The target is a head-tail adaptor protein from Paracoccus, possibly one domain of it: MSEDHLRSGRRRDTVVFQSPVESRDRDGKLVQGWEDQFTVSAHVKPLRGSEAVMQARVSARAPAILSVRLSAQTLRIMADWRAVVEGRIFDLKELPRRTNRPRFLEMLVEAGG

The starting binder is a 125-residue nanobody (VHH): QVQLVESGGGVVQTGDSLMLSCTVSGHISSIILMGWFRQTPRKQREFVAAIDYDDSITIYGNSVKGRFTVSRDNAKNMVYLRMNSLKPEDTAVYFCAVITTSGLGPYDESYYRYWGQGTQVTVSS

Here is the predicted structure of the unmutated complex.
Amino acid sequence: MSEDHLRSGRRRDTVVFQSPVESRDRDGKLVQGWEDQFTVSAHVKPLRGSEAVMQARVSARAPAILSVRLSAQTLRIMADWRAVVEGRIFDLKELPRRTNRPRFLEMLVEAGG
Amino acid sequence: QVQLVESGGGVVQTGDSLMLSCTVSGHISSIILMGWFRQTPRKQREFVAAIDYDDSITIYGNSVKGRFTVSRDNAKNMVYLRMNSLKPEDTAVYFCAVITTSGLGPYDESYYRYWGQGTQVTVSS
């Protein structure tokens, strides 16, 4: 389980977490936008093979496990936030959760178009 | 099951400090995060502060940041909320609560499984 992302040996990605925000356009209509909250190092593990097939059956999107260090910043992540990795948008599919690895959080995410 | 009992509430003056305590019993090993919320009659329950049980990482609501400090004493199974520079706007019933599931949503009261009965804090002008 935890050995897979520990054994990757790859460098951490830089991830920007964004919260949803409402604003009004020039006509006063409510529109949904996104506000940068913080930037952290993260490990992105794409789900492949049978894991990717099971996760992708609902949306035909690219699922991944995003791992971040537990901190005062990452404790603020909410279920309706999203993550941006090198310009690619990932929707959170679950709240960040603790694992058997101390001081880290994991969350299932899916990349959109 | 987890049982939570708040204590330390009372009537104080603007500018005073007060420390609330939350005594925790039962299946303590299931606790992931402890939070403090407060309730006034005209508002939804407001997130105040939370502390991660294992690593003692803390977070605060914007209205109390810099004035309140959450801490814990593992040996006594207690969590504290020290409230400094109290204002009349801090008047509320204060509740401690815990998250026992793996998902961490500290700002959202719906993720907290067990709640205490609350303790009243009244700040006079």

Residues are numbered sequentially along each chain, without an antibody numbering scheme. The site on the target is mostly loop, running through Leu70–Ala72, Ile77–Ala79, Leu95–Arg98, Pro102 and Arg103, with Leu75 and Arg76 in a helix and Leu105 in a strand. It mixes hydrophobic side chains with positively charged arginines.

All structures and outcomes here are computed, and none has been measured. Each mutant is made from and compared with the reference, the best design up to that point.

## Mutant 1: L104F

For L104F, predicted binding shifts sharply downward. In CDR3 of the reference, Leu104 packs against target Leu75 and Arg98 and forms a main-chain hydrogen bond with target Pro96. The mutant cannot be placed reliably on the target, perhaps because a rigid ring fits poorly where leucine sits.

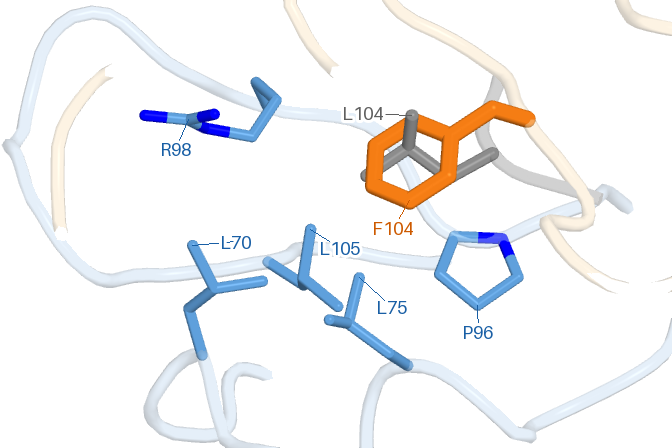
L104F near target Leu70, Leu75, Pro96, Arg98 and Leu105, with the old side chain gray, the new one orange and target residues blue. The close-ups each come from a single predicted structure, whose polar contacts are dashed; the text counts only contacts that most of the models share.

## Mutant 2: T58Y

On this prediction, T58Y would make binding much weaker. Thr58 in CDR2 only grazes target Ala72, and the mutant has no dependable bound arrangement. So marginal a contact does not explain the loss.

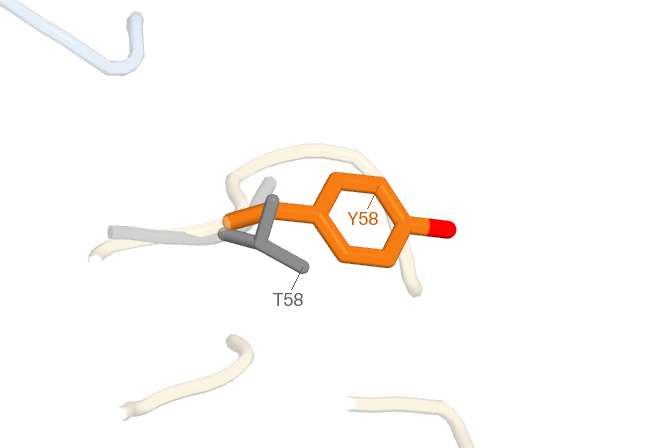
T58Y overlaid on the reference pose, with no target residue close enough to draw.

## Mutant 3: S102V

For the binder carrying S102V, predicted association is strongly disfavored relative to the reference. Ser102 in CDR3 forms a hydrogen bond with target Arg98, backbone to backbone, and with valine the binding mode becomes uncertain. Valine has the same backbone groups, but its branched side chain may hinder the loop conformation that presents them.

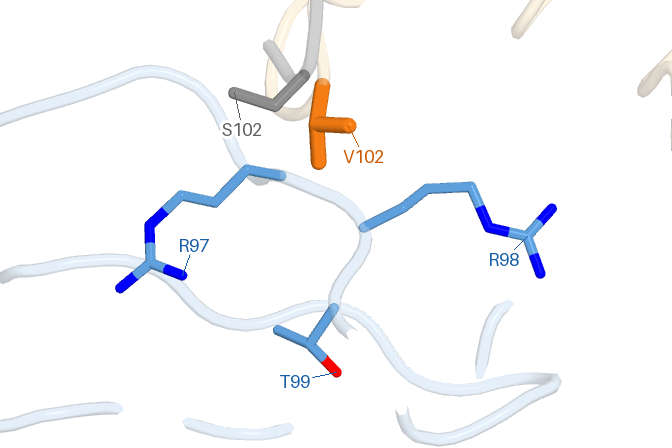
S102V overlaid on the reference pose, beside target Arg97, Arg98 and Thr99.

## Mutant 4: D54Y and Y107L

With D54Y and Y107L together, predicted binding improves greatly. In CDR2, Asp54 hardly reaches target Arg98, whereas Tyr54 packs against it. In CDR3, Leu107 keeps the contact that Tyr107 makes with target Arg76 but gives up Met78. Binder Asp55 also gains a hydrogen bond to the backbone of target Arg103, while binder Ile32 loses contact with Arg98.

Aromatic rings pair well with arginine, which may favor Tyr54, but neither mutation is tested alone. Both are carried forward in the new reference.

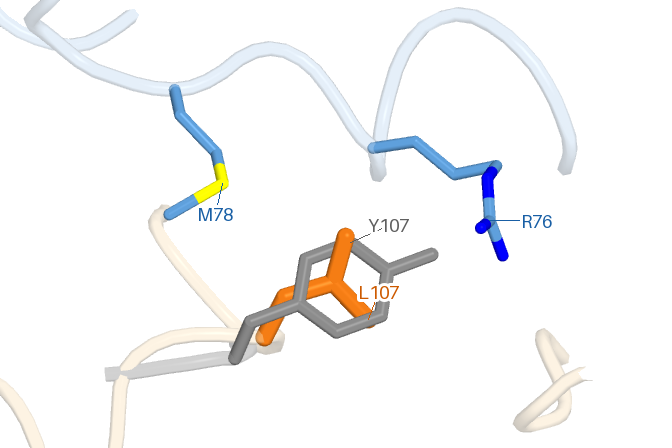
Y107L beside target Arg76 and Met78.

## Mutant 5: P106N

The P106N mutant is expected to bind far less tightly than the reference. Pro106 in CDR3 rests against target Leu75, and no reliable complex emerges with asparagine. The mutation removes both a nonpolar surface and a restraint on the loop backbone, and either could matter.

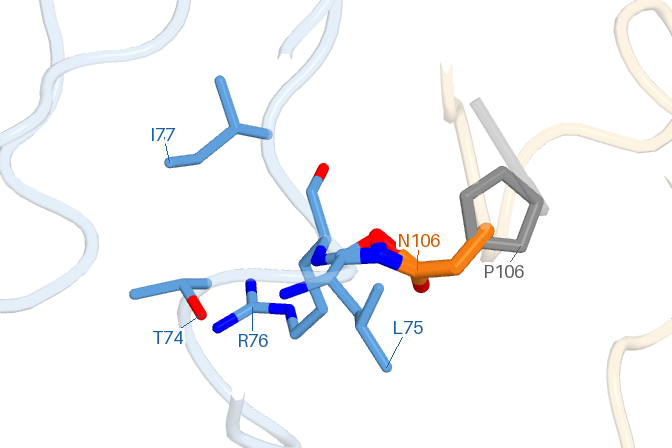
P106N beside target Thr74, Leu75, Arg76 and Ile77.

## Mutant 6: D108Y and Y111S

With D108Y and Y111S, the modelled binder appears to bind much less tightly. In CDR3 of the reference, Asp108 brushes target Met78 and Tyr111 packs against target Leu95. The mutant's placement is uncertain. It swaps a charge for bulk at one position and loses a ring at the other, and these effects cannot be separated.

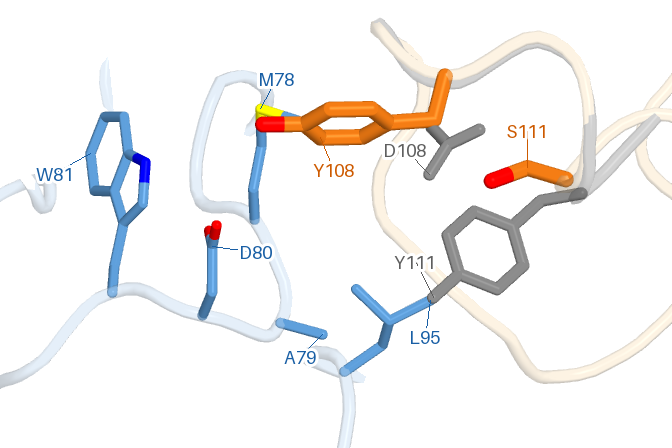
D108Y and Y111S overlaid on the reference pose, near target Met78, Ala79, Asp80, Trp81 and Leu95.

## Mutant 7: D55G and L104I

For D55G with L104I, the direction of predicted binding is steeply downward. Asp55 in CDR2 forms a salt bridge with target Arg98, contacts Leu70 and Arg103, and hydrogen-bonds to the Arg103 backbone. Binder Leu104 lies against target Leu75 and Arg98, its backbone bonded to Pro96. The mutant finds no convincing position on the target. Either the lost carboxylate or the branching of isoleucine near the backbone could be responsible.

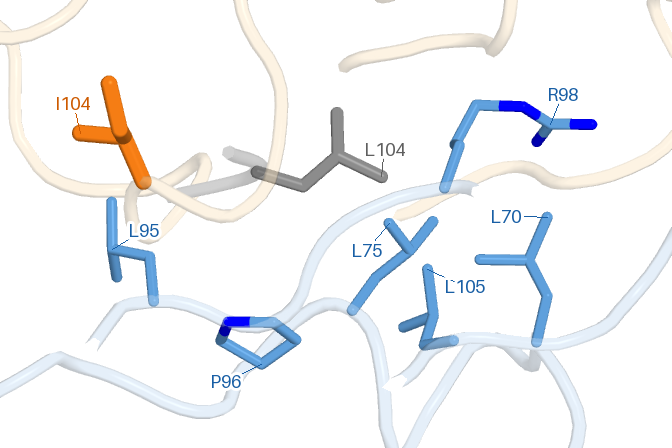
L104I overlaid on the reference pose, among target Leu70, Leu75, Leu95, Pro96, Arg98 and Leu105.

## Mutant 8: I57V

On this prediction, I57V would make binding stronger. Val57 in CDR2 touches the same target residues as Ile57, namely Leu70, Ser71 and Leu75, so the contacts do not account for the gain. A side chain shorter by one carbon may simply fit more comfortably. I57V joins the reference.

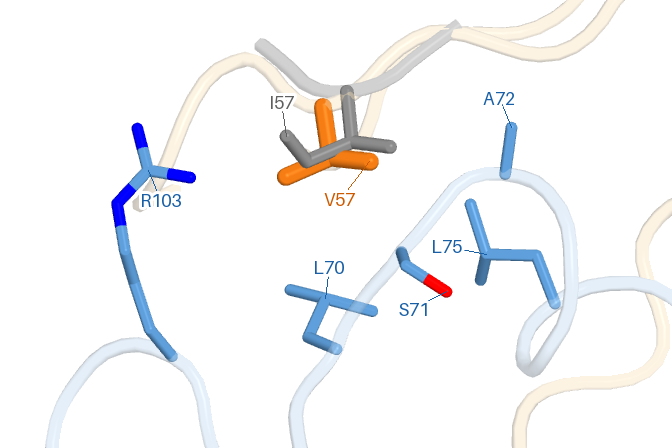
I57V among target Leu70, Ser71, Ala72, Leu75 and Arg103.

## Mutant 9: D55G

With D55G alone, predicted association is heavily disfavored relative to the reference. Glycine keeps none of the interactions of Asp55 with target Leu70, Arg98 and Arg103. Binder Asp52 also loses its salt bridge to Arg98, and binder Tyr54 and Leu104 no longer pack against that arginine.

New contacts from binder Leu33, Tyr54 and Val57 to target Leu75, Pro102 and Ala72, respectively, do not compensate. Asp55 seems to hold together the whole arrangement around Arg98.

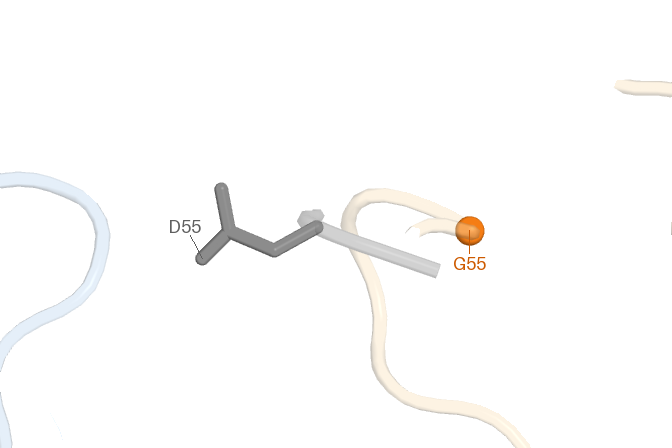
D55G with the reference binder overlaid on the mutant's pose, and no target residue close enough to draw.

## Mutant 10: D55G and G103R

When D55G is combined with G103R, predicted binding suffers severely. Gly103 in CDR3 only skims target Leu95, Pro96 and Arg97, while the new arginine packs against Leu95. As with D55G alone, position 55 loses its contacts, binder Asp52 and Tyr54 let go of target Arg98, and the same replacement contacts appear. G103R does not rescue the loss, and its own effect is unresolved.

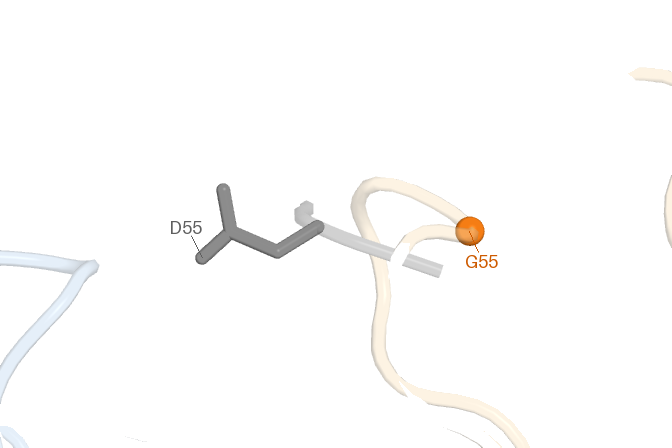
D55G with the reference binder overlaid on the double mutant's pose, and no target residue near enough to show.

## Mutant 11: L107F

The L107F mutant should, by computation, bind less tightly than the reference. Phe107 keeps the contact of Leu107 with target Arg76 and adds Met78. Binder Ile32 regains target Arg98, and binder Asp55 forms a salt bridge with target Arg103. These additions do not explain the decline, though a ring may suit this spot less well than leucine.

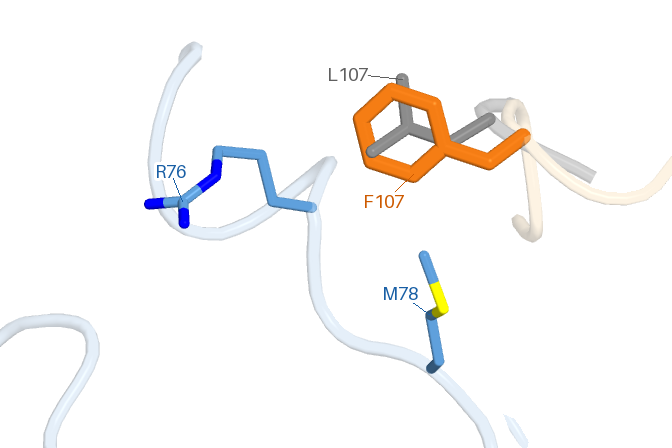
L107F beside target Arg76 and Met78.

## Mutant 12: L107G

With L107G, the binder appears far weaker in the prediction. Glycine loses the packing against target Arg76, and a renewed contact between binder Ile32 and target Arg98 does not make up for it. Together with L107F, this suggests that position 107 needs a side chain that reaches Arg76 without excess bulk.

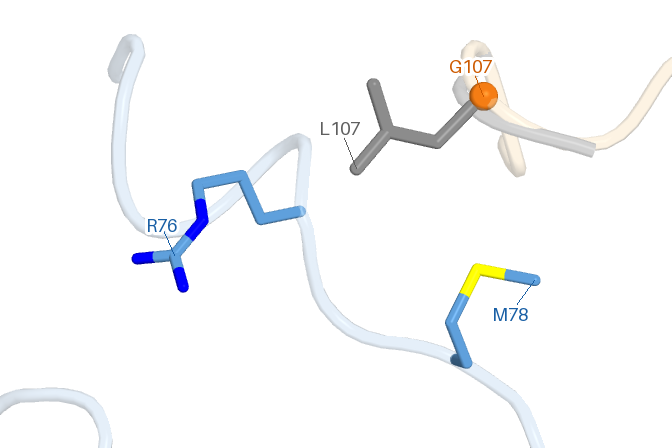
L107G with target Arg76 and Met78.

## Mutant 13: Y111H

For Y111H, computed binding moves sharply downward. Tyr111 covers target Leu95, and with histidine no trustworthy complex is found. The smaller, more polar ring is probably a poorer partner for leucine, a reading consistent with the earlier mutant containing Y111S.

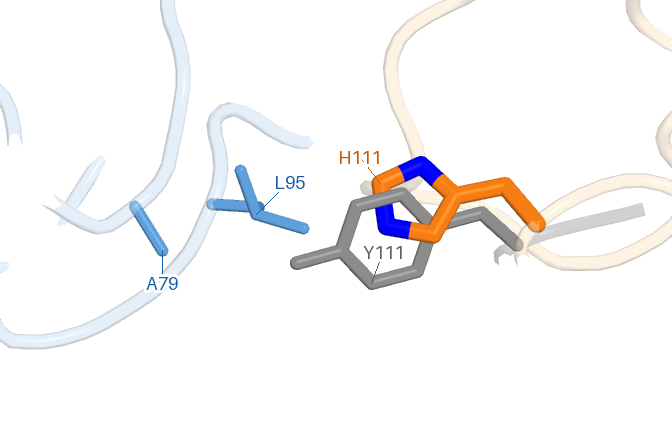
Y111H near target Ala79 and Leu95.

## Mutant 14: G103V

On this prediction, G103V would weaken binding. Val103 packs against target Leu95 and Arg97, which glycine merely skims. CDR2 contacts change as well: Asp55 leaves target Leu70, Ile59 trades target Arg76 for Ala72, and Tyr60 gains a backbone hydrogen bond to Arg76. A side chain at position 103 may nudge the binder out of its better fit.

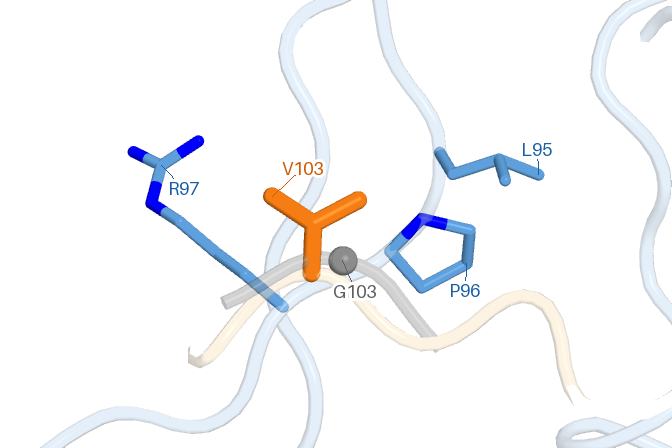
G103V beside target Leu95, Pro96 and Arg97.

## Mutant 15: I32Y

For the binder carrying I32Y, predicted association is favored over the reference. Ile32 in CDR1 has no persistent contact with the target at this stage, whereas Tyr32 packs against target Arg98. The longer aromatic side chain plausibly adds a cation–π interaction with an arginine already held by binder Asp52 and Asp55. I32Y is carried into the reference.

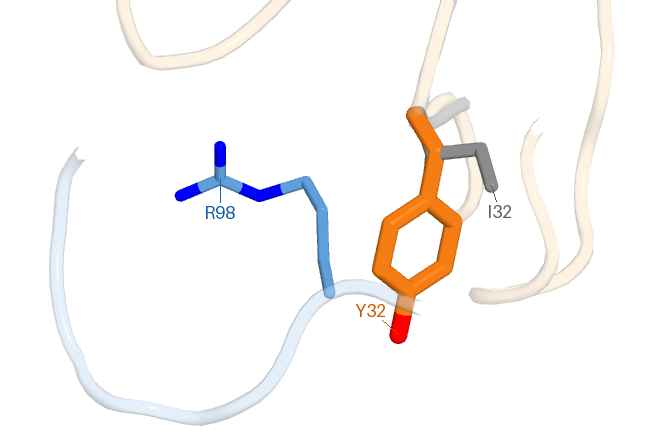
I32Y beside target Arg98.

## Mutant 16: D52W and Y111T

Under D52W and Y111T, predicted binding suffers greatly. Asp52 in CDR2 contacts target Leu70 and forms a salt bridge with Arg98, while binder Tyr111 packs against target Leu95. The mutant has no well-defined binding mode. Tryptophan removes the charge and adds bulk, and threonine removes the ring. Since Y111H alone is already damaging, the loss cannot be assigned to D52W.

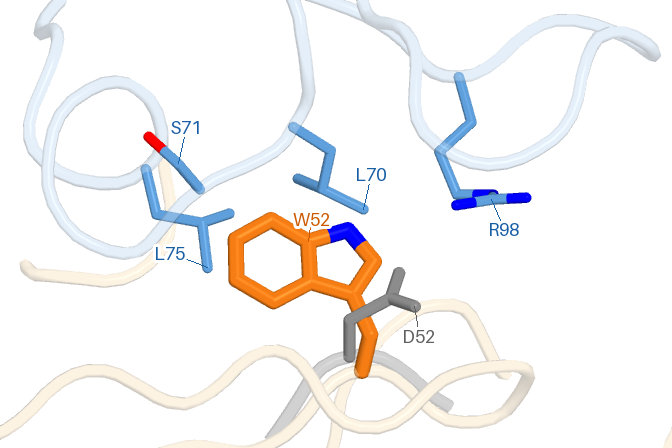
D52W overlaid on the reference pose, near target Leu70, Ser71, Leu75 and Arg98.

## Mutant 17: D108M

The D108M mutant is predicted to bind much less tightly than the reference. Asp108 by now packs against target Met78, and Met108 does the same, so the contacts offer no explanation. The negative charge may matter near this arginine-rich site, although Asp108 forms no salt bridge with the target.

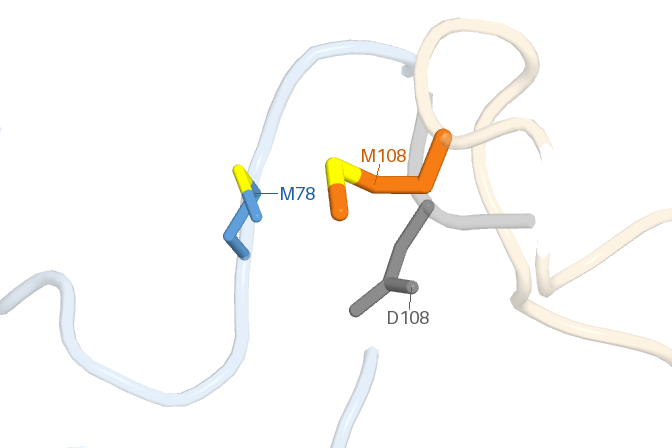
D108M beside target Met78.

## Mutant 18: D108E

With D108E, the modelled binder appears to bind about as tightly as the reference. Glu108 keeps the contact with target Met78. Binder Leu107 gains Met78, while binder Leu104 loses its packing against target Arg98. Tolerance of glutamate but not methionine supports a role for the charge. The reference retains Asp108.

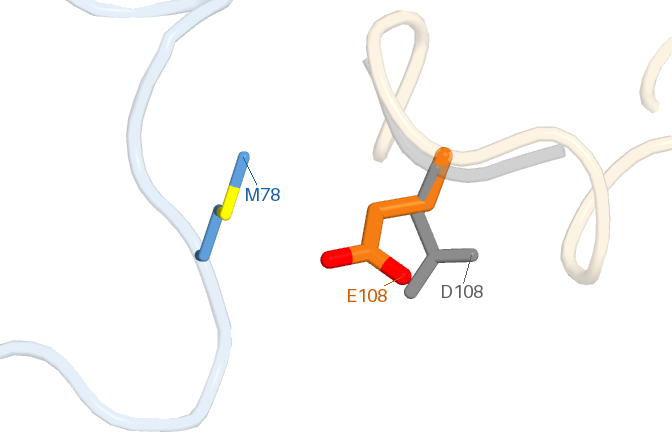
D108E with target Met78.

## Final design and requirements of the site

The best design carries I32Y, D54Y, I57V and Y107L. Its interface is modelled with confidence, and its predicted binding is far stronger than that of the starting nanobody.

Final sequence: QVQLVESGGGVVQTGDSLMLSCTVSGHISSIYLMGWFRQTPRKQREFVAAIDYYDSVTIYGNSVKGRFTVSRDNAKNMVYLRMNSLKPEDTAVYFCAVITTSGLGPLDESYYRYWGQGTQVTVSS

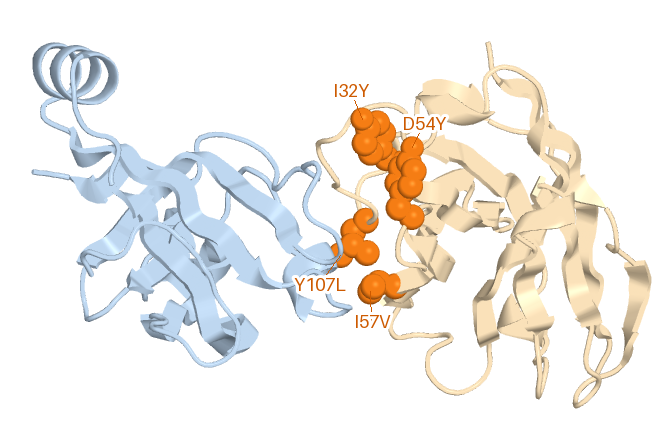
The whole final complex, with the target pale blue, the binder pale orange and side chains that differ from the start as orange spheres.

The predictions favor a binder that surrounds target Arg98 with carboxylates and aromatic rings. Binder Asp52 and Asp55 supply salt bridges, Tyr32 and Tyr54 pack against the arginine, and Ser102 bonds to its backbone. Single mutations support Asp55, Tyr32 and Ser102, whereas positions 52 and 54 are changed only in combination.

Around target Leu75 and Arg76, the favored side chains are nonpolar and modest in size: binder Val57, Ile59, Leu104, Pro106 and Leu107. Target Leu95 is best served by tyrosine at binder position 111, and position 108, beside target Met78, appears to need an acid, either aspartate or glutamate.

The predictions argue against adding bulk at binder positions 58, 102, 103, 104 and 107, replacing Pro106 with asparagine, shrinking Tyr111, cutting Asp55 or Leu107 back to glycine, and neutralizing Asp108. Extra contacts alone are a poor guide, since Phe107 and Val103 both add them while lowering predicted binding.